# Designing a minibinder against a Pseudonocardia carrier protein

The target is a biotin/lipoyl-binding carrier protein from Pseudonocardia. Its site combines an exposed strand edge with loops bearing methionines and charged residues. Our 90-residue minibinder pairs its first strand with that edge and rests helices 1 and 3 alongside.

Target sequence: MTTTVSALTPEPAGSTTTTDGEPTAATGPEEDLIRAEIPGTVLEVTVTVGDRVTAGGVVALLESMKMEIPVIAESAGTVTKVAVAEGWTVRMGDVVAASLPDGTPTEENTAHDPA

Starting binder: SNNSIPMKMFKDDGSIKTVEFDAENYEIARKMFRFYAELKENEEAKIKELEREFKEYKKEVKGVKDPDVREFFEFMLENLKEFLEEKKRQ

A model of the two together, with the target as the first chain:
């Protein structure tokens, strides 16, 4: 059993260089943040960490203005974080989930693999 | 690949209608979602600009060809009008 606990997160390395010029939740390299596009209430969270999603896949359902509106992943990948729960209130732009898109290189090869 | 996005209306009579949105109509919906977020967050000083934008969305919705999508947008417009009128009373 070689379960390495990466429990001690260093200060986030990529948090200073966001593409939108806004501070983001701390994520690993190249993770996609999946955000609410409307203010509302979380009716259902439809994924868990480790689930695969497709482009256009639903990660949560929101209620707003008497409508049910899906929160959509833009890219195929694997869910790495779920940031909301049923019954929570969200605003536009709040992070709902994060995913690691397909084809994202892993950066874990330097510290333990020089030999 | 999902070419359509389902959204639901929860009508006051307890009925639920699901409407399928293609990519073009979904982009219209996303603009109206942003407008709603602006309505909720903005101060009274922008009310006249918001009224002008609302009227432009009303005109755009009349041009939507899919009648179910048009009904969905009309439902959104009714709700947005209610929020706009509440803002004007403040």
């Amino acid at each position: 059993m070689t379960t390495t606990v990466s429990a001690l997160t260093p200060e986030p390395a990529g948090s200073t260089t966001t593409t939108d010029g806004e501070p983001t939740a701390a994520t690993g390299p190249e993770e996609d943040l999946i955000r609410a596009e409307i203010p509302g209430t979380v009716l259902e969270v439809t994924v868990t960490v480790g689930d695969r999603v497709t482009a256009g896949g639903v990660v949560a359902l929101l209620e707003s203005m008497k409508m049910e509106i899906p929160v959509i992943a833009e890219s195929a990948g694997t869910v790495t974080k779920v940031a909301v729960a049923e019954g929570w209130t969200v605003r536009m732009g709040d992070v709902v989930a994060a995913s690691l898109p397909d084809g994202t290189p892993t950066e874990e090869n330097t510290a333990h693999d020089p030999a | 690949s999902n070419n359509s996005i389902p959204m639901k209306m929860f009508k006051d009579d307890g009925s639920i209608k699901t409407v399928e949105f293609d990519a073009e109509n979904y982009e219209i919906a996303r603009k109206m979602f942003r407008f709603y977020a602006e309505l909720k967050e903005n101060e009274e000083a922008k009310i006249k600009e918001l009224e002008r934008e609302f009227k432009e969305y009303k005109k755009e919705v009349k041009g939507v060809k899919d009648p179910d999508v048009r009904e969905f947008f009309e439902f959104m417009l009714e709700n947005l009008k209610e929020f706009l009128e509440e803002k004007k009373r403040q």

All structures and outcomes here are computed predictions, with no laboratory measurement behind them. Each candidate is built from and compared with the reference, the best design so far, and its mutations carry forward only if they bring a predicted gain.

## P6A and R30Y

Binder P6, on strand 1, grazes target P70, while R30, on helix 1, forms a salt bridge with target E37. Together the mutations are expected to help, and this candidate becomes the reference. A6 stays peripheral, and Y30 lies against target E37 and M92. Broader packing may outweigh the lost charge pair, though either mutation could be responsible.

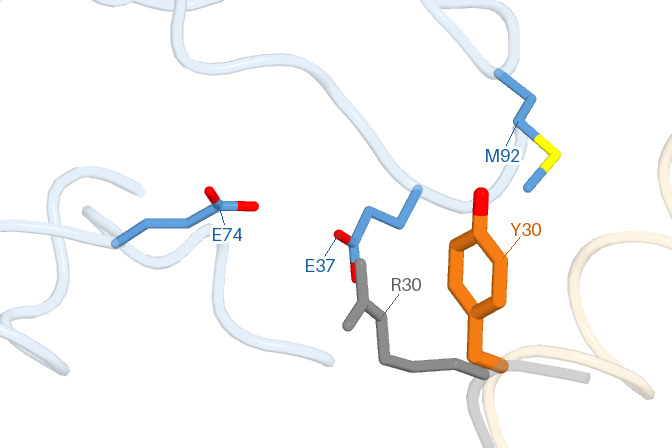
R30Y with target E37, E74 and M92; close-ups show the old side chain gray, the new one orange and target residues blue. These views use one predicted model apiece and draw its polar contacts as dashes; some don't hold up in repeat predictions, and the text doesn't count them.

## M7F

On strand 1, binder M7 rests against target I69. Phenylalanine here is predicted to bind far worse. The ring reaches both I69 and P70 on the target, but its rigid bulk may fit poorly beside the paired strands, where methionine can bend.

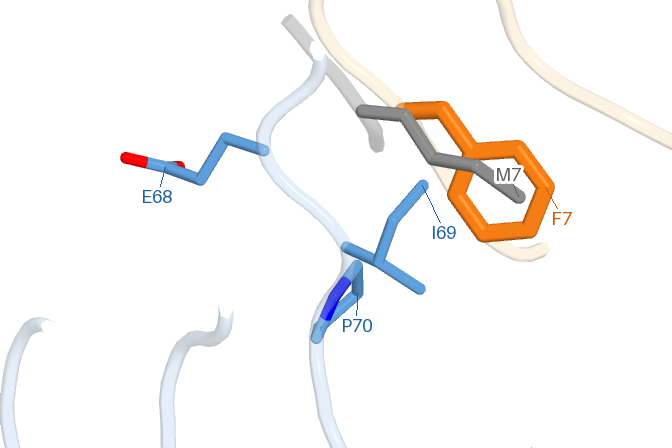
M7F beside target E68, I69 and P70.

## R34S and F72Y

Binder R34, on helix 1, contacts target M92, and F72, on helix 3, contacts target M67. The pair gives a large predicted loss. Both replacements keep those partners, so the contacts offer little explanation. A shortened side chain or a hydroxyl in nonpolar surroundings could each be costly.

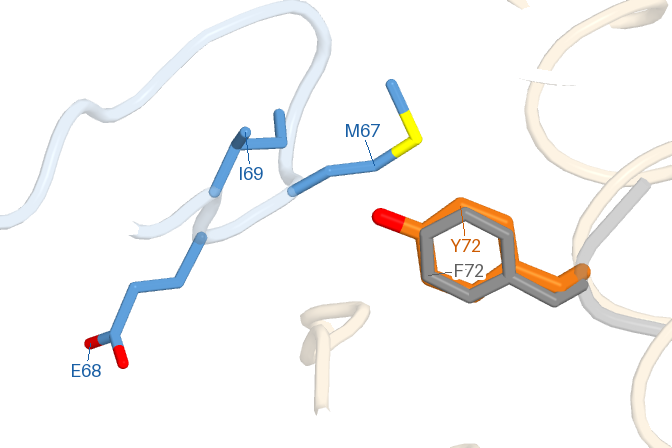
F72Y with target M67, E68 and I69.

## F33I

From helix 1, binder F33 covers target I38 and I69. Isoleucine is expected to hurt badly. It touches both residues, and binder F10 and E41 gain contacts, but M7 loses target I69, Y26 its hydrogen bond to target E37, and Y30 target M92. The phenyl ring probably helps seat the surrounding interface.

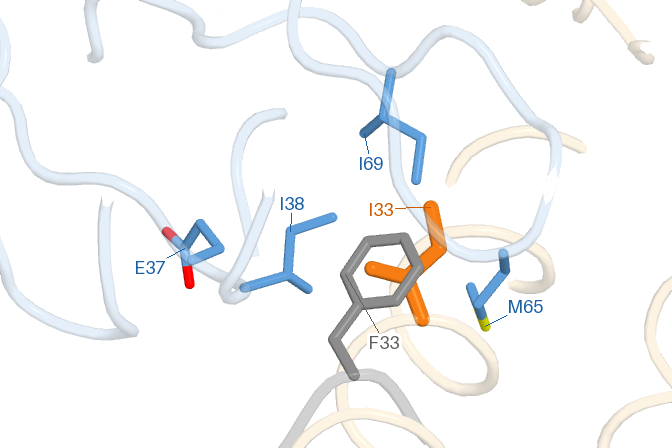
F33I among target E37, I38, M65 and I69.

## Y26R and A37G

In helix 1, binder Y26 hydrogen-bonds to target E37, and binder A37 nestles against target P39 and M92. Predicted binding is essentially unchanged, so the reference stays. R26 finds no stable partner and G37 only brushes the target. Contacts shift elsewhere, and a new hydrogen bond from binder Y30 to the backbone of target P70 may offset some losses.

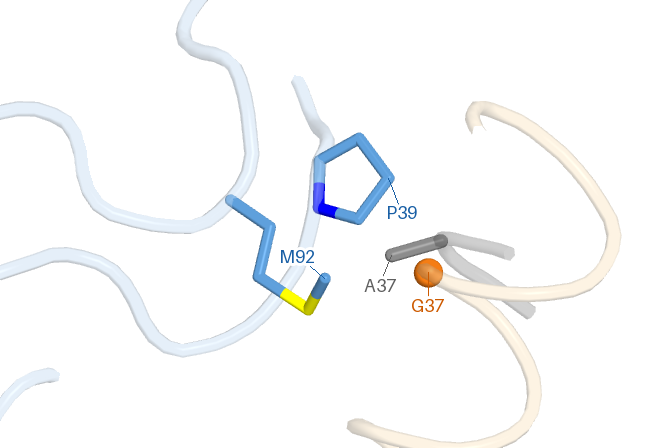
A37G facing target P39 and M92.

## F75L

Binder F75, on helix 3, lies across target K66 and M67. The predicted loss with leucine is large. L75 makes no lasting target contact, suggesting that a hydrophobic residue here also needs the ring's reach.

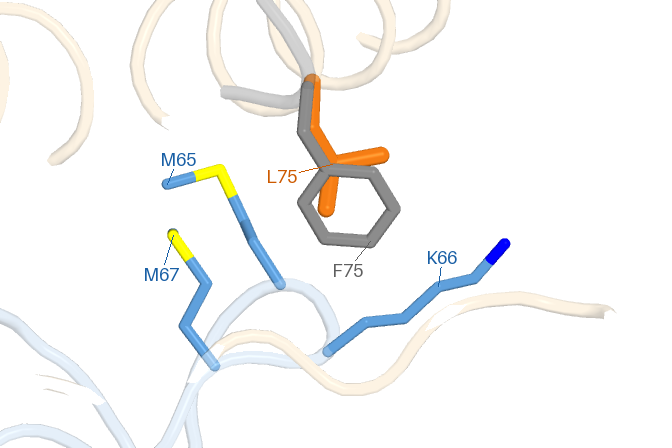
F75L near target M65, K66 and M67.

## R34S

Serine now replaces binder R34, a neighbor of target M92, on its own. This candidate is predicted to bind worse. S34 still touches the methionine, though perhaps less fully than arginine's long aliphatic stem. The earlier pairing with F72Y fares worse still, which suggests that the tyrosine adds its own penalty.

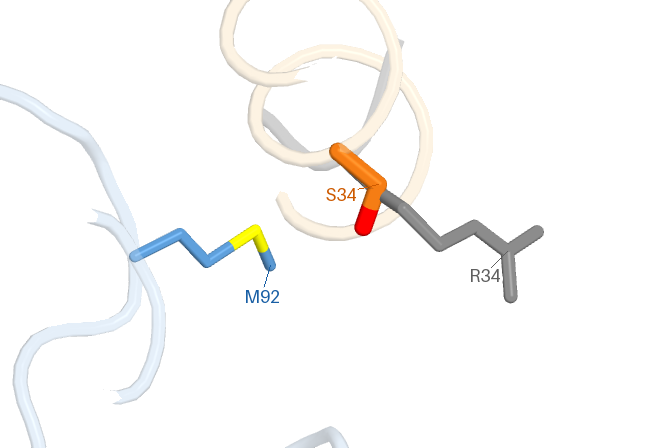
R34S next to target M92.

## A37M

The methyl group of binder A37 meets target P39 and M92. Methionine brings a steep predicted loss. It retains only P39, while binder Y36 loses target I38 and K40 loses target P39. New contacts, including a salt bridge from binder E41 to target R91, do not compensate. This particular side chain seems to disturb how helix 1 sits.

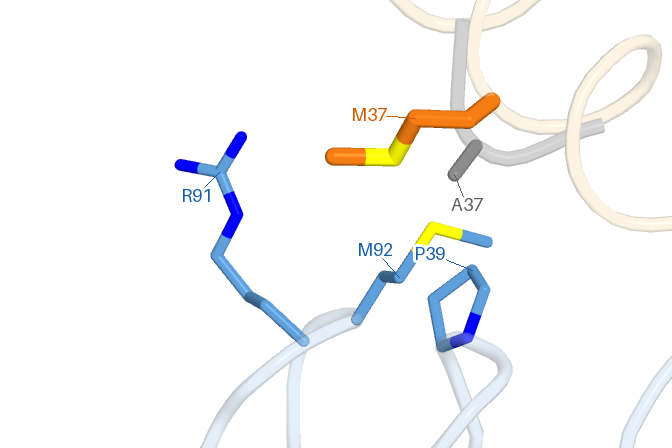
A37M with target P39, R91 and M92.

## F33Y and F72P

Binder F33 contacts target I38 and I69, and binder F72 contacts target M67. The candidate is predicted to bind far worse. It cannot be placed reliably on the target, so its contacts are unknown. Proline may disrupt helix 3, and the tyrosine hydroxyl may be hard to bury, but both ideas are conjecture.

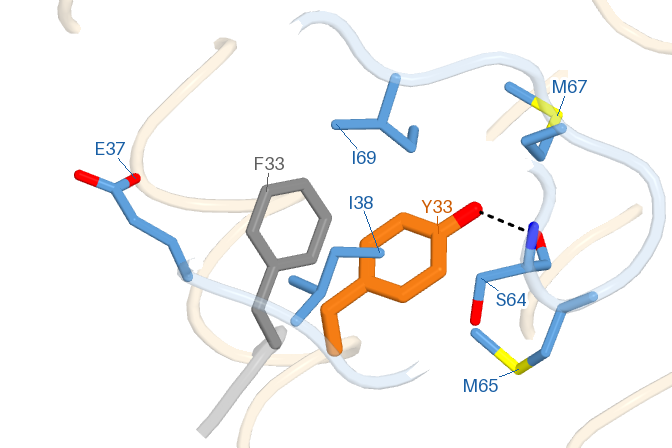
F33Y with target E37, I38, S64, M65, M67 and I69.

## I5L

Early in strand 1, binder I5 leans on target P70. Leucine makes no appreciable difference to the prediction and is not kept. It touches target I72 as well as P70, so an added contact need not mean an improvement.

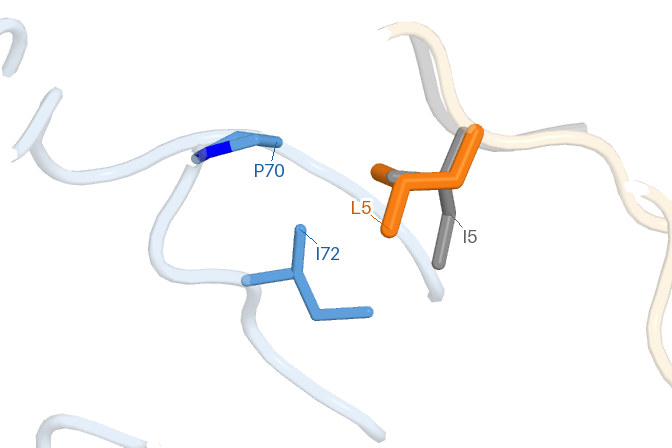
I5L beside target P70 and I72.

## M9D

Binder M9, also on strand 1, only skims target K66. Aspartate is expected to hurt severely. D9 makes glancing contact with target K66 and M67, and binder I5 loses target P70. The cause may lie within the binder, since aspartate is a poor strand former and cannot replace methionine's nonpolar packing.

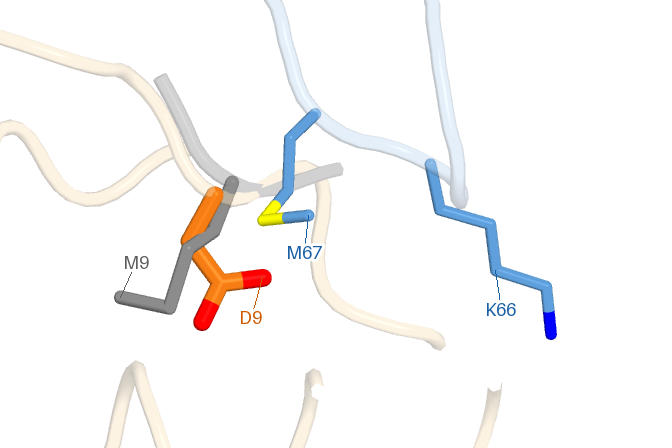
M9D near target K66 and M67.

## F10S

On strand 1, binder F10 makes a backbone hydrogen bond with target K66 and spreads its ring over K66, M67 and E68. Serine gives a predicted loss. The backbone bond survives but the packing disappears, which points to the ring as the missing contribution.

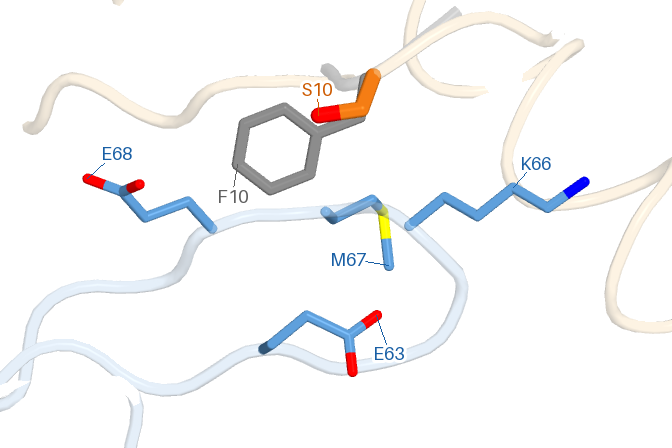
F10S with target E63, K66, M67 and E68.

## R34W and N79L

Binder R34 touches target M92, while N79, on helix 3, lies against target M65 and hydrogen-bonds to its backbone. Predicted binding weakens. Both new residues keep their packing partners, but leucine cannot make the hydrogen bond. That loss cannot be separated here from the effect of tryptophan's bulk.

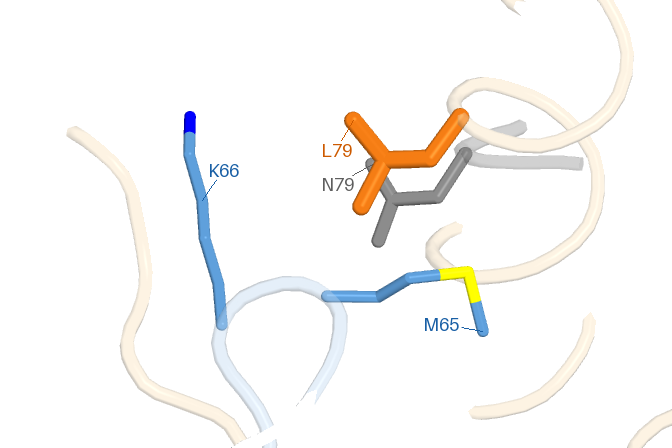
N79L beside target M65 and K66.

## A37K

Lysine replaces binder A37 where it meets target P39 and M92. The predicted effect is neutral, and alanine stays. K37 holds both contacts, unlike methionine, so length alone does not explain this position. Lysine may turn its charged tip toward solvent.

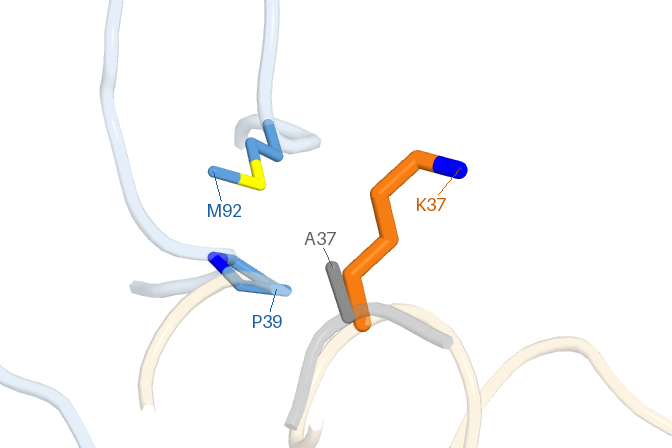
A37K facing target P39 and M92.

## N79M

Binder N79 offers target M65 both packing and a hydrogen bond to its backbone. With methionine, predicted binding is about level, leaving the reference in place. M79 gives up the bond but contacts target M65 and K66, so wider packing can apparently stand in for it.

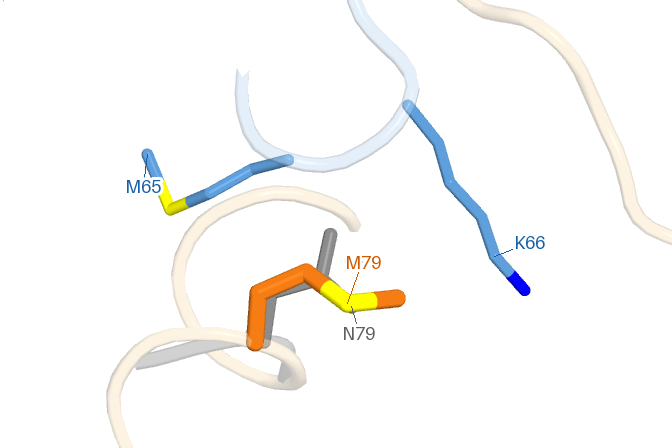
N79M with target M65 and K66, the old binder superimposed on the new pose.

## S4Y

Binder S4, on strand 1, has no persistent target partner. Tyrosine yields a predicted gain and joins the reference. Its ring reaches target I72, plausibly extending the nonpolar contact along the strand.

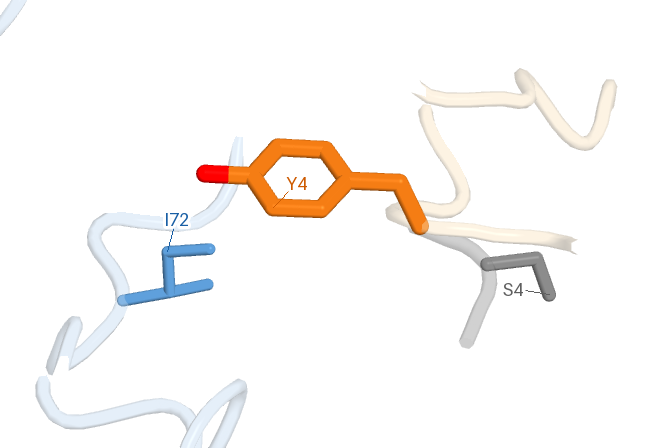
S4Y next to target I72.

## Y26N and F33W

Binder Y26 hydrogen-bonds to target E37, and F33 now contacts target E37, I38 and I69. These mutations are expected to hurt greatly. N26 disengages, and although W33 keeps the same partners, binder Y4 loses target I72 and Y30 loses target M92. The larger ring may shift the binder, but its effect is not isolated.

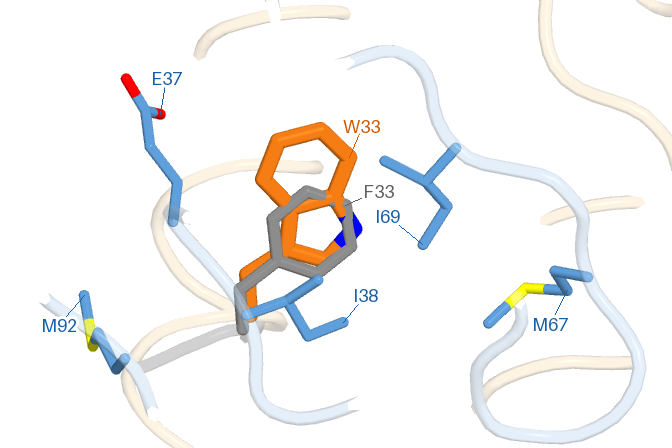
F33W among target E37, I38, M67, I69 and M92.

## F10A

Binder F10 still spans target K66, M67 and E68. The alanine candidate is predicted to bind far worse. As with serine, only the backbone hydrogen bond to target K66 remains, reinforcing the inference that strand pairing needs the side chain's support.

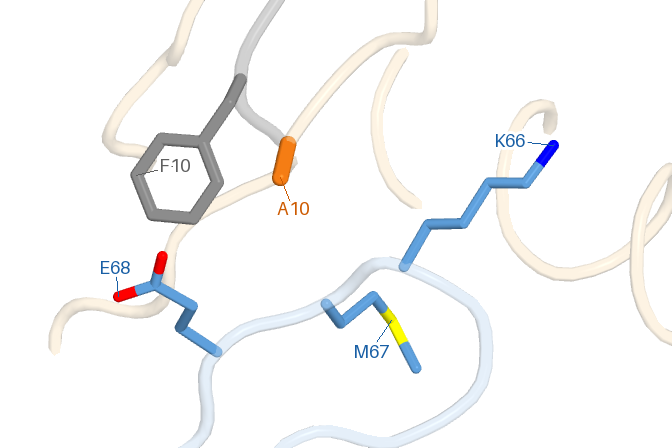
F10A with target K66, M67 and E68.

## E49D

Binder E49 sits on helix 2, without sustained target contact. Aspartate is expected to help, and it is carried forward. D49 does not engage the target either. Elsewhere, binder Y4 gains a hydrogen bond to target E74, E41 meets target R91 and F83 meets target M65, while K40 leaves target P39. A subtle repositioning of the helices is possible, but no direct contact explains it.

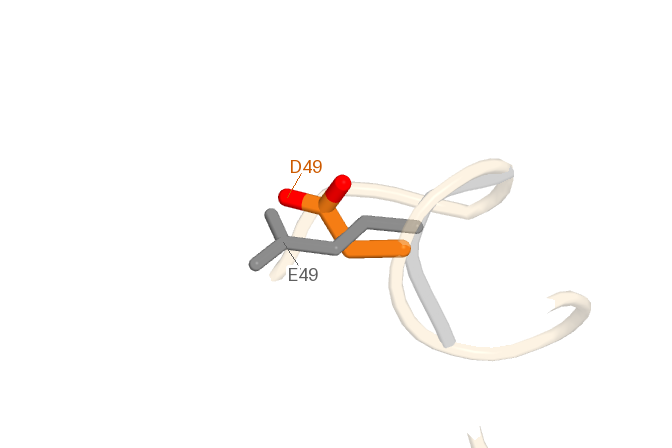
E49D, with the old binder superimposed on the new pose and no target residue near enough to draw.

## S4Y, P6A, R30Y and E49D together

The best design carries these four mutations and is predicted to bind far better than the start, with a confidently modelled interface.

Final binder: SNNYIAMKMFKDDGSIKTVEFDAENYEIAYKMFRFYAELKENEEAKIKDLEREFKEYKKEVKGVKDPDVREFFEFMLENLKEFLEEKKRQ

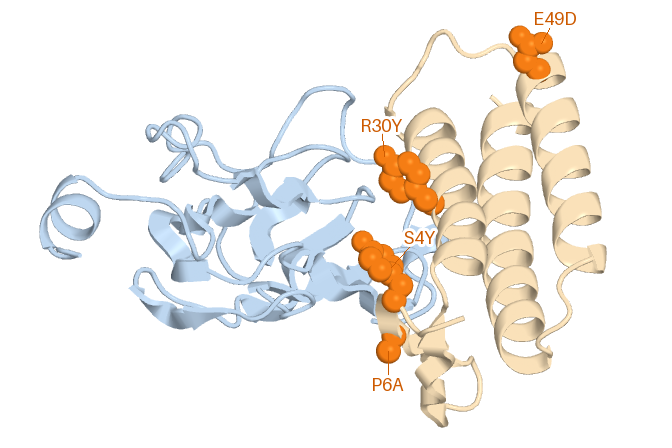
The final complex, with the target pale blue, the binder pale orange and side chains changed from the start as orange spheres.

## What this target wants from a binder

The predictions favor a binder strand paired through K8 and F10 with the backbone of target E68 and K66, supported by salt bridges from binder K8 and D12. Along that strand they prefer phenylalanine at 10, methionines at 7 and 9, isoleucine or leucine at 5, and a tyrosine at 4 that reaches target I72 and E74.

On helix 1, they favor F33 against target I38 and I69, with Y36 nearby, and Y30 (introduced together with A6) and R34 against target M92. On helix 3, binder F72, F75 and M76 surround target M67, while N79, L80 and F83 cover target M65. Binder position 79 also tolerates methionine, and position 37 accepts lysine but not methionine.

The predictions argue against shrinking the binder's F10, F33, R34 or F75, putting phenylalanine at 7, or placing aspartate at 9. They favor preserving the central phenylalanines and adding contacts around the rim.